Q: A threonine in a target loop is met by valine, tyrosine and histidine from the binder. The target is an inhibitor I9 domain-containing protein from an unclassified Janthinobacterium, and the binder is a nanobody, with each chain numbered sequentially.

Target: MQIASAERHAYIVLLAEPPLASYTVQGQHLESDSEAARRYVLDLEEKQNAVLALLGNVPVQYHYTVTLNGFAALLTENEVSRLKVIPGVTQVSSATVEQVNGAAINNKQQ

Starting binder: QVQLQESGGGLEQPGGSLRLSCATSGVDFSRAVFGWYRQAPGKQRELVATFVEGYPPLYADFVEGRFTISRDNAKNTVYLQMNGLRPEDTAVYYCHAAVRRPGTPRQVGYWGQGTQVTVSS

This is the structural model for those sequences.
Amino acid sequence: MQIASAERHAYIVLLAEPPLASYTVQGQHLESDSEAARRYVLDLEEKQNAVLALLGNVPVQYHYTVTLNGFAALLTENEVSRLKVIPGVTQVSSATVEQVNGAAINNKQQ
Amino acid sequence: QVQLQESGGGLEQPGGSLRLSCATSGVDFSRAVFGWYRQAPGKQRELVATFVEGYPPLYADFVEGRFTISRDNAKNTVYLQMNGLRPEDTAVYYCHAAVRRPGTPRQVGYWGQGTQVTVSS
């Protein structure tokens, strides 16, 4: 029986809007600490939080707005499947490091 | 203070290879988000590849498997291996790091000076 959907693993989730580093106004990139940059970061975070709200109260580890636009969260398999069909979600990638039993599974045989 | 310095650019023929390096200092390598960006003349800066600790690398679609981002934690250096170069890859390539400053939840972006890659037919 497969009940792994209740177990949470770390994922990074990317959204469609450009991150701050790619965003331009009139062909110019914004300074990281400018008021325009802060406003844009808040807009990205609002869209990330809207996606998270569709899943309910999942544990969020990080919000990324600068180099990439997205978030890291602890998700079940069911939540991952639901994310993949949400408009504006472009990628869902699992962490490369195993969670609870990582030391035993991460034996460096490769 | 955070410093990023790119090297390894140059002139290549189509189909050629280059390896870009980004030496970093003043950043906690394990907690920063690194990326390579490029900017061609008259174009906007665009993401090429990004690396987040603990996750597989992420690439722009135009990379089409030709480039590989990697890092050497002991040397605090990020790399971009570029194979199968094309004239449309001609651009200034920038290393970028997003770092969380103490006392704020927000990440701050830092750019290197850039290294020119020119691919001429």

How do they fit?

A: All structures and outcomes here are computed, not measured. That threonine is T67, contacted by binder V33, Y37 and H96. The binder's CDR2 loop lies against the target strands carrying I12, Y64 and S94. Each round alters the reference, the best binder so far.

Q: What do T to N at position 50, G to L at 54 and A to Y at 98 do to affinity?

A: Nothing meaningful is predicted, so the reference stays. N50 hydrogen-bonds to target T67 and Y98 packs against it, but L54 loses glycine's backbone bonds to target T96 and the binder shifts. Gains and losses may cancel.

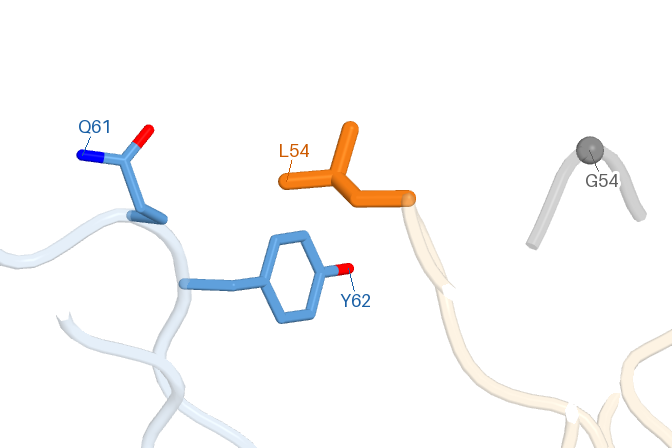
G to L at 54 near target Q61 and Y62, old binder overlaid on the new pose, with the old side chain gray, the new orange and the target blue. The close-ups each come from a single predicted structure, whose polar contacts are dashed; some don't hold up in repeat predictions, and the text doesn't count them.

Q: Does G to A at position 35, with Y to F at 55 and Q to E at 107, weaken binding?

A: No, predicted binding improves, and this becomes the reference. In CDR2, F55 keeps tyrosine's contacts around target I12 and adds A72, a largely nonpolar patch. In CDR3, E107 hydrogen-bonds to the backbone of target T65 and V66, plausibly because carboxylates suit backbone amides. A35, like glycine, only grazes target T67.

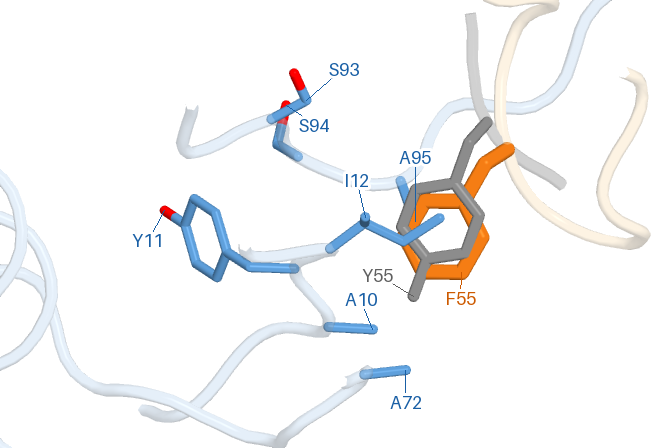
Y to F at 55 beside target A10, Y11, I12 and A72.

Q: Are A to F at position 35 and R to S at 100 favourable?

A: No, strongly unfavourable in the prediction, with no reliable pose emerging. A ring may not fit where A35 sits close to target T67, and serine lacks the reach of R100, which rests on target Y62.

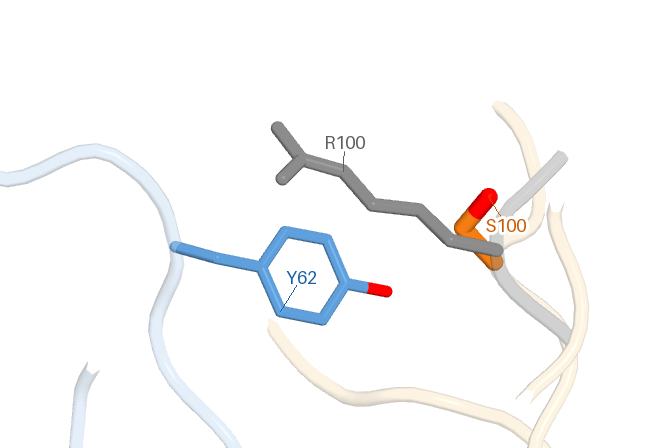
R to S at 100 near target Y62, overlaid on the reference pose.

Q: Is the variant with A to Y at position 35, L to F at 58 and R to Q at 100 predicted to bind more strongly?

A: No, far more weakly, again without a trustworthy pose. The reference's L58 touches target L68, but the new contacts are unknown. A large ring at 35 recurs, which suggests crowding.

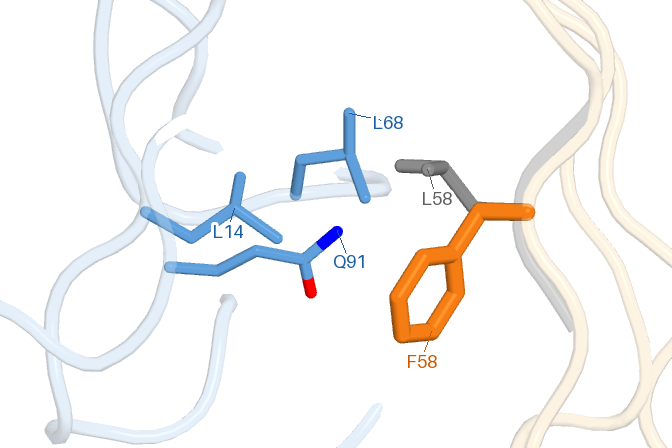
L to F at 58 near target L14, L68 and Q91, overlaid on the reference pose.

Q: Is binding better after F to Y at position 55, A to D at 98 and R to T at 100?

A: It is predicted to be far worse. Y55 loses target A72, and T100 scarcely reaches target Y62. D98 gains hydrogen bonds to target T67, but these may not repay stripping water from a charge beside target V66.

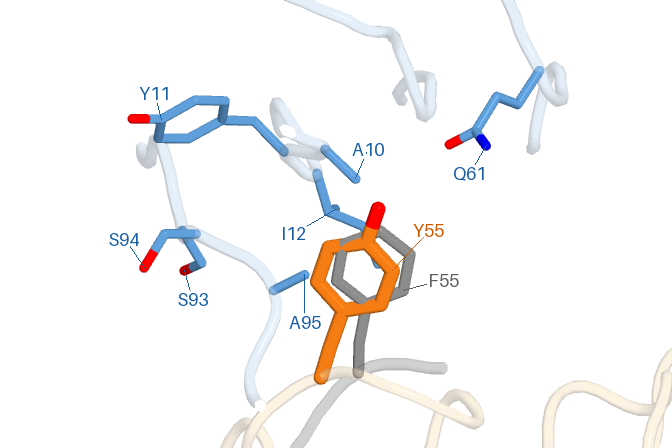
F to Y at 55 beside target A10, Y11 and I12.

Q: What do F to M at position 55, R to Y at 106 and E to D at 107 do?

A: They lower predicted affinity sharply, and the pose moves. M55 loses target A10, Y11 and A72. The shorter D107 bonds to target Y62 instead of the T65 and V66 backbone. Y106's new contacts with target D33 and R38 apparently cannot compensate.

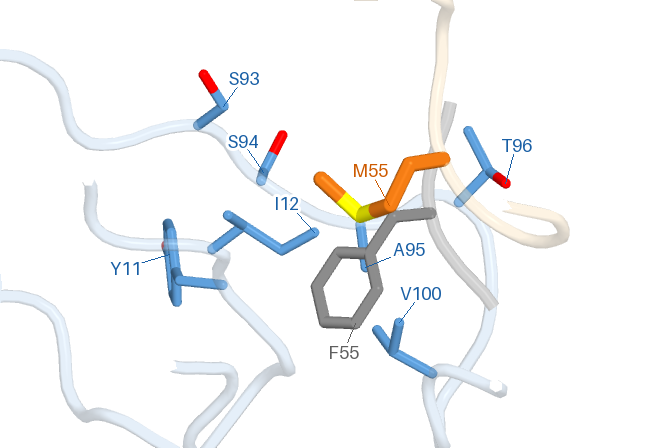
F to M at 55 near target I12, S93 and A95.

Q: Does V to W at position 52, with G to W at 54 and R to D at 106, bind more poorly?

A: Yes, much more poorly in the prediction. W52 keeps target I12 but trades Y64 for L68, W54 only brushes target A95, and D106 has no lasting partner. The added bulk probably drives the accompanying shift in pose.

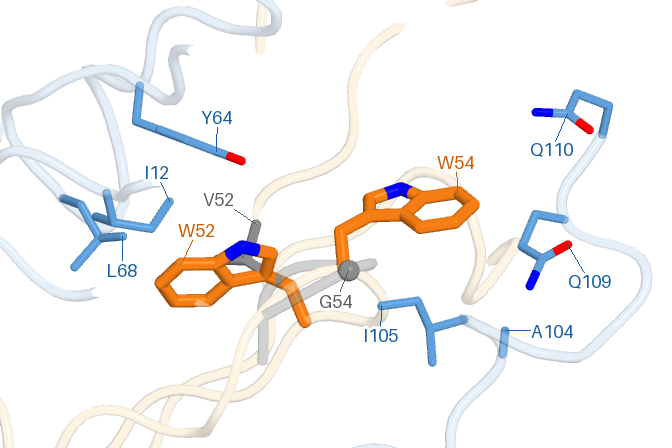
V to W at 52 and G to W at 54 near target I12, Y64 and L68.

Q: Would P to D at position 56, P to N at 57 and E to T at 107 help?

A: No, predicted binding falls. D56 hydrogen-bonds to target S93 and S94, while N57 contributes little contact. T107 still touches target V66 but loses the backbone bonds. Removing the prolines may also loosen CDR2.

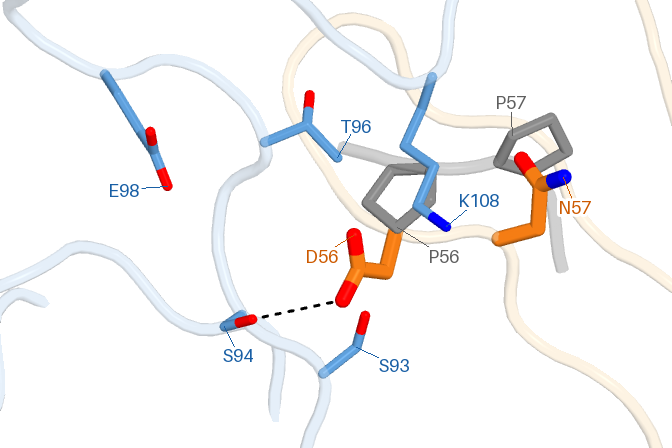
P to D at 56 and P to N at 57 near target S93, S94 and T96.

Q: Is stronger binding predicted with D to P at position 28, F to L at 55 and P to T at 102?

A: No, much weaker. L55 retains only target I12 and A95 from the ring's broad patch. Positions 28 and 102 stay off the interface, though moving prolines could reshape their loops.

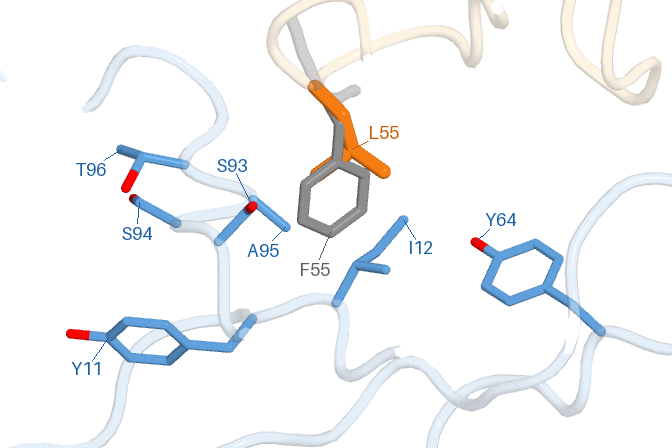
F to L at 55 near target Y11, I12 and A95.

Q: Is binding better after D to T at position 28, L to F at 58 and R to Q at 100?

A: Better, by prediction, and this is the new reference. F58 leaves target L68 to spread over I12, L14, Q91 and S93. Q100 keeps target Y62, and T28 has no steady contact. The swaps at 58 and 100 also appear in round 4, which points to Y35 as the trouble there.

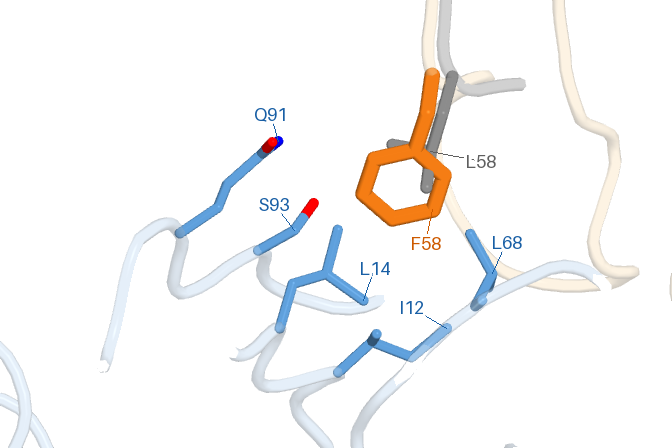
L to F at 58 among target I12, L14, Q91 and S93.

Q: What do V to T at position 33, F to Q at 58 and Q to L at 100 do?

A: They lower predicted affinity. T33 keeps target T67 but loses Y64 and L68, while Q58 exchanges ring packing for hydrogen bonds to target Q91 and S93. L100 still meets target Y62. Lost nonpolar contact is a likely cost.

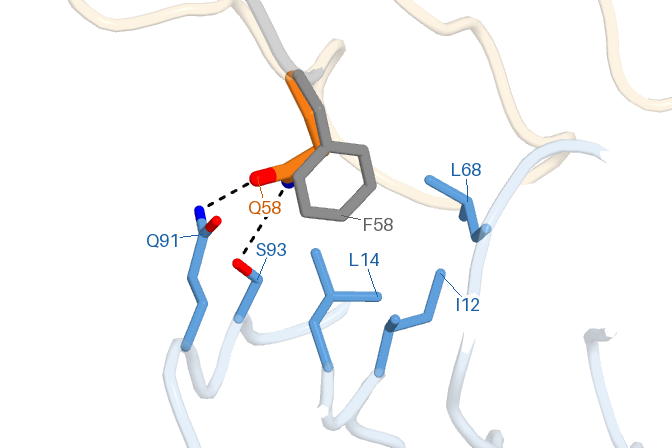
F to Q at 58 near target L14, Q91 and S93.

Q: Does T to M at position 50, with F to E at 55 and Q to D at 100, weaken binding?

A: No, predicted binding is comparable, and the reference stays. E55 abandons the ring's patch and D100 leaves target Y62. However, the binder shifts, with M50 against target Y64, T67 and L68, and binder L47 and F58 also reaching L68. That packing may offset the losses.

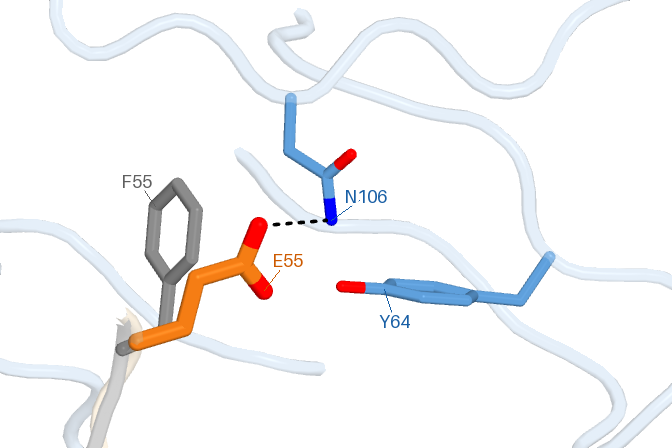
F to E at 55 near target Y64, old binder overlaid on the new pose.

Q: Are R to Y at position 31 and F to L at 34 favourable?

A: Yes, the prediction improves, and both CDR1 swaps enter the reference. R31 rests only on target Y62, whereas Y31 covers Q61, Y62 and A72 and bonds to Y64 through a backbone hydrogen bond. A flat ring seems to suit this strand surface. L34 makes no steady contact but could help indirectly.

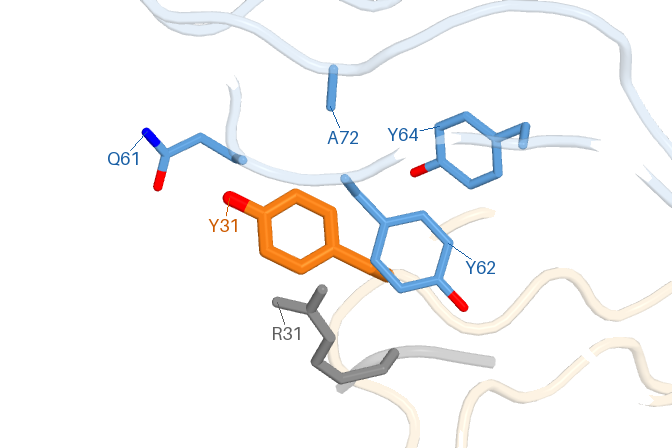
R to Y at 31 against target Q61, Y62, Y64 and A72.

Q: Is stronger binding predicted with Y to G at position 31, F to N at 55 and F to Y at 58?

A: No, far weaker. G31 and N55 only skim the target where rings had packed, and the pose shifts, losing binder G54's backbone pairing with target T96. Y58 gains target L14 and L68, apparently too little in return.

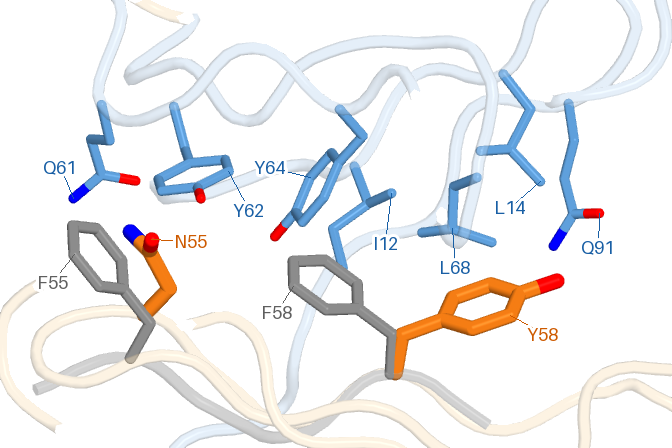
F to N at 55 and F to Y at 58 near target L14, Y64 and L68, old binder overlaid on the new pose.

Q: Is binding better after Y to W at position 31, A to V at 98 and R to T at 106?

A: It is predicted to be much worse. W31 keeps the packing but loses the bond to target Y64, and V98 touches target V66 as alanine does. T106 forfeits the salt bridge that R106 makes in this reference with E45 on a target helix. Both polar losses could matter.

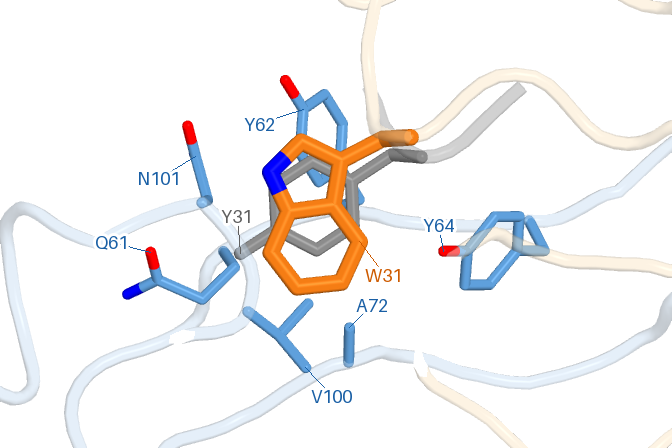
Y to W at 31 against target Q61, Y62 and A72.

Q: What do Y to R at position 31, A to G at 35 and F to L at 58 do?

A: They lower predicted affinity. R31 hardly touches target Y62, and binder Q100 and E107 lose their hydrogen bonds to it, so Y31 may organise that cluster. G35 loses a faint contact, while L58 gains target I12 and L68.

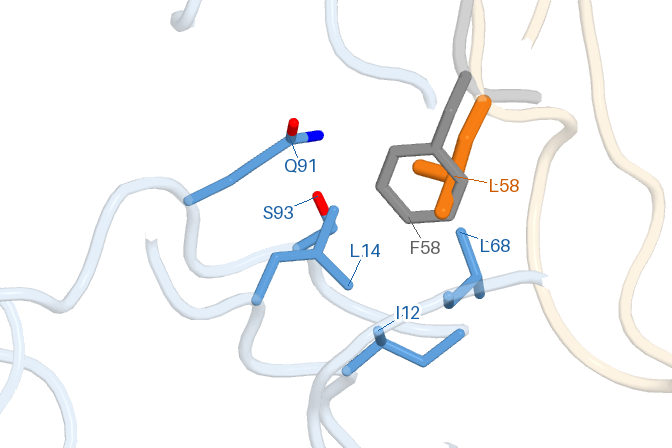
F to L at 58 near target I12 and L68.

Q: Does V to I at position 33, with T to W at 50, bind more poorly?

A: Yes, far more poorly in the prediction. I33 keeps valine's contacts, and W50 packs against target I12, L14 and L68. Yet binder Y31 comes off target Q61 and Y62, suggesting that the extra bulk displaces CDR1.

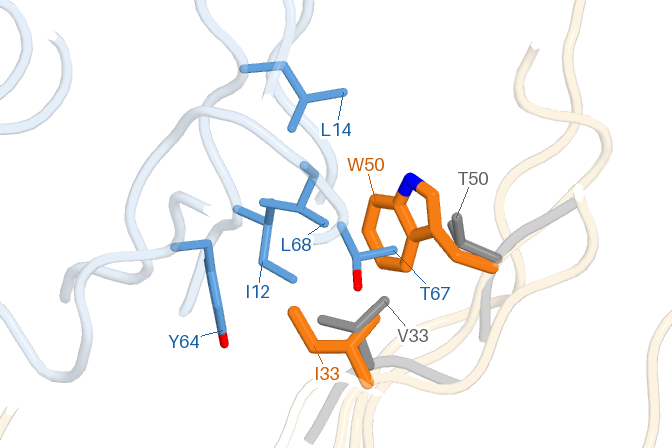
V to I at 33 and T to W at 50 near target I12, Y64, T67 and L68.

Q: Which design comes out best?

A: The round 13 design, which also carries the swaps from rounds 2 and 10. It has a confident modelled interface and far better predicted binding than the start.

Final binder: QVQLQESGGGLEQPGGSLRLSCATSGVTFSYAVLAWYRQAPGKQRELVATFVEGFPPFYADFVEGRFTISRDNAKNTVYLQMNGLRPEDTAVYYCHAAVQRPGTPREVGYWGQGTQVTVSS

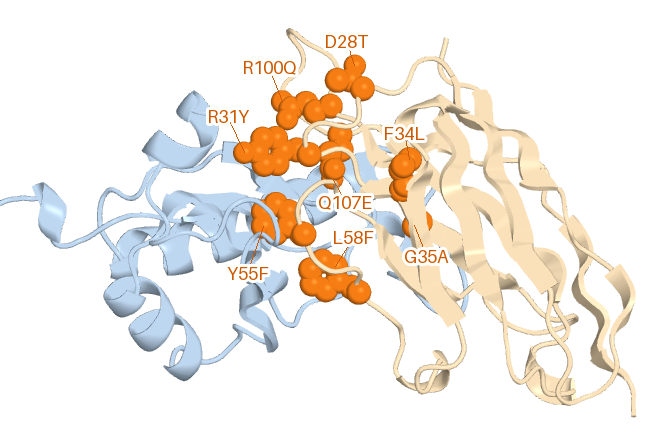
The final complex, target pale blue and binder pale orange, with changed side chains as orange spheres.

Q: What does this target want from a binder?

A: The predictions favor rings on its strands: binder Y31 over target Q61 and Y62, and F55 over target A10, Y11 and I12, although a shifted pose tolerates losing the latter. They favor compact nonpolar V33, V52 and A98 around target I12 and Y64 through L68, with G54 pairing with target T96. F58 accompanies a gain but makes little contact in the final model.

The favored polar anchors are binder H96 to target T67, Q100 to target Y62, E107 to the target's T65 and V66 backbone, and R106 to target E45. The predictions argue against rings at 35, tryptophan at 50, 52 or 54, and shortening 107. Because swaps come in groups, these single-position preferences remain inferences.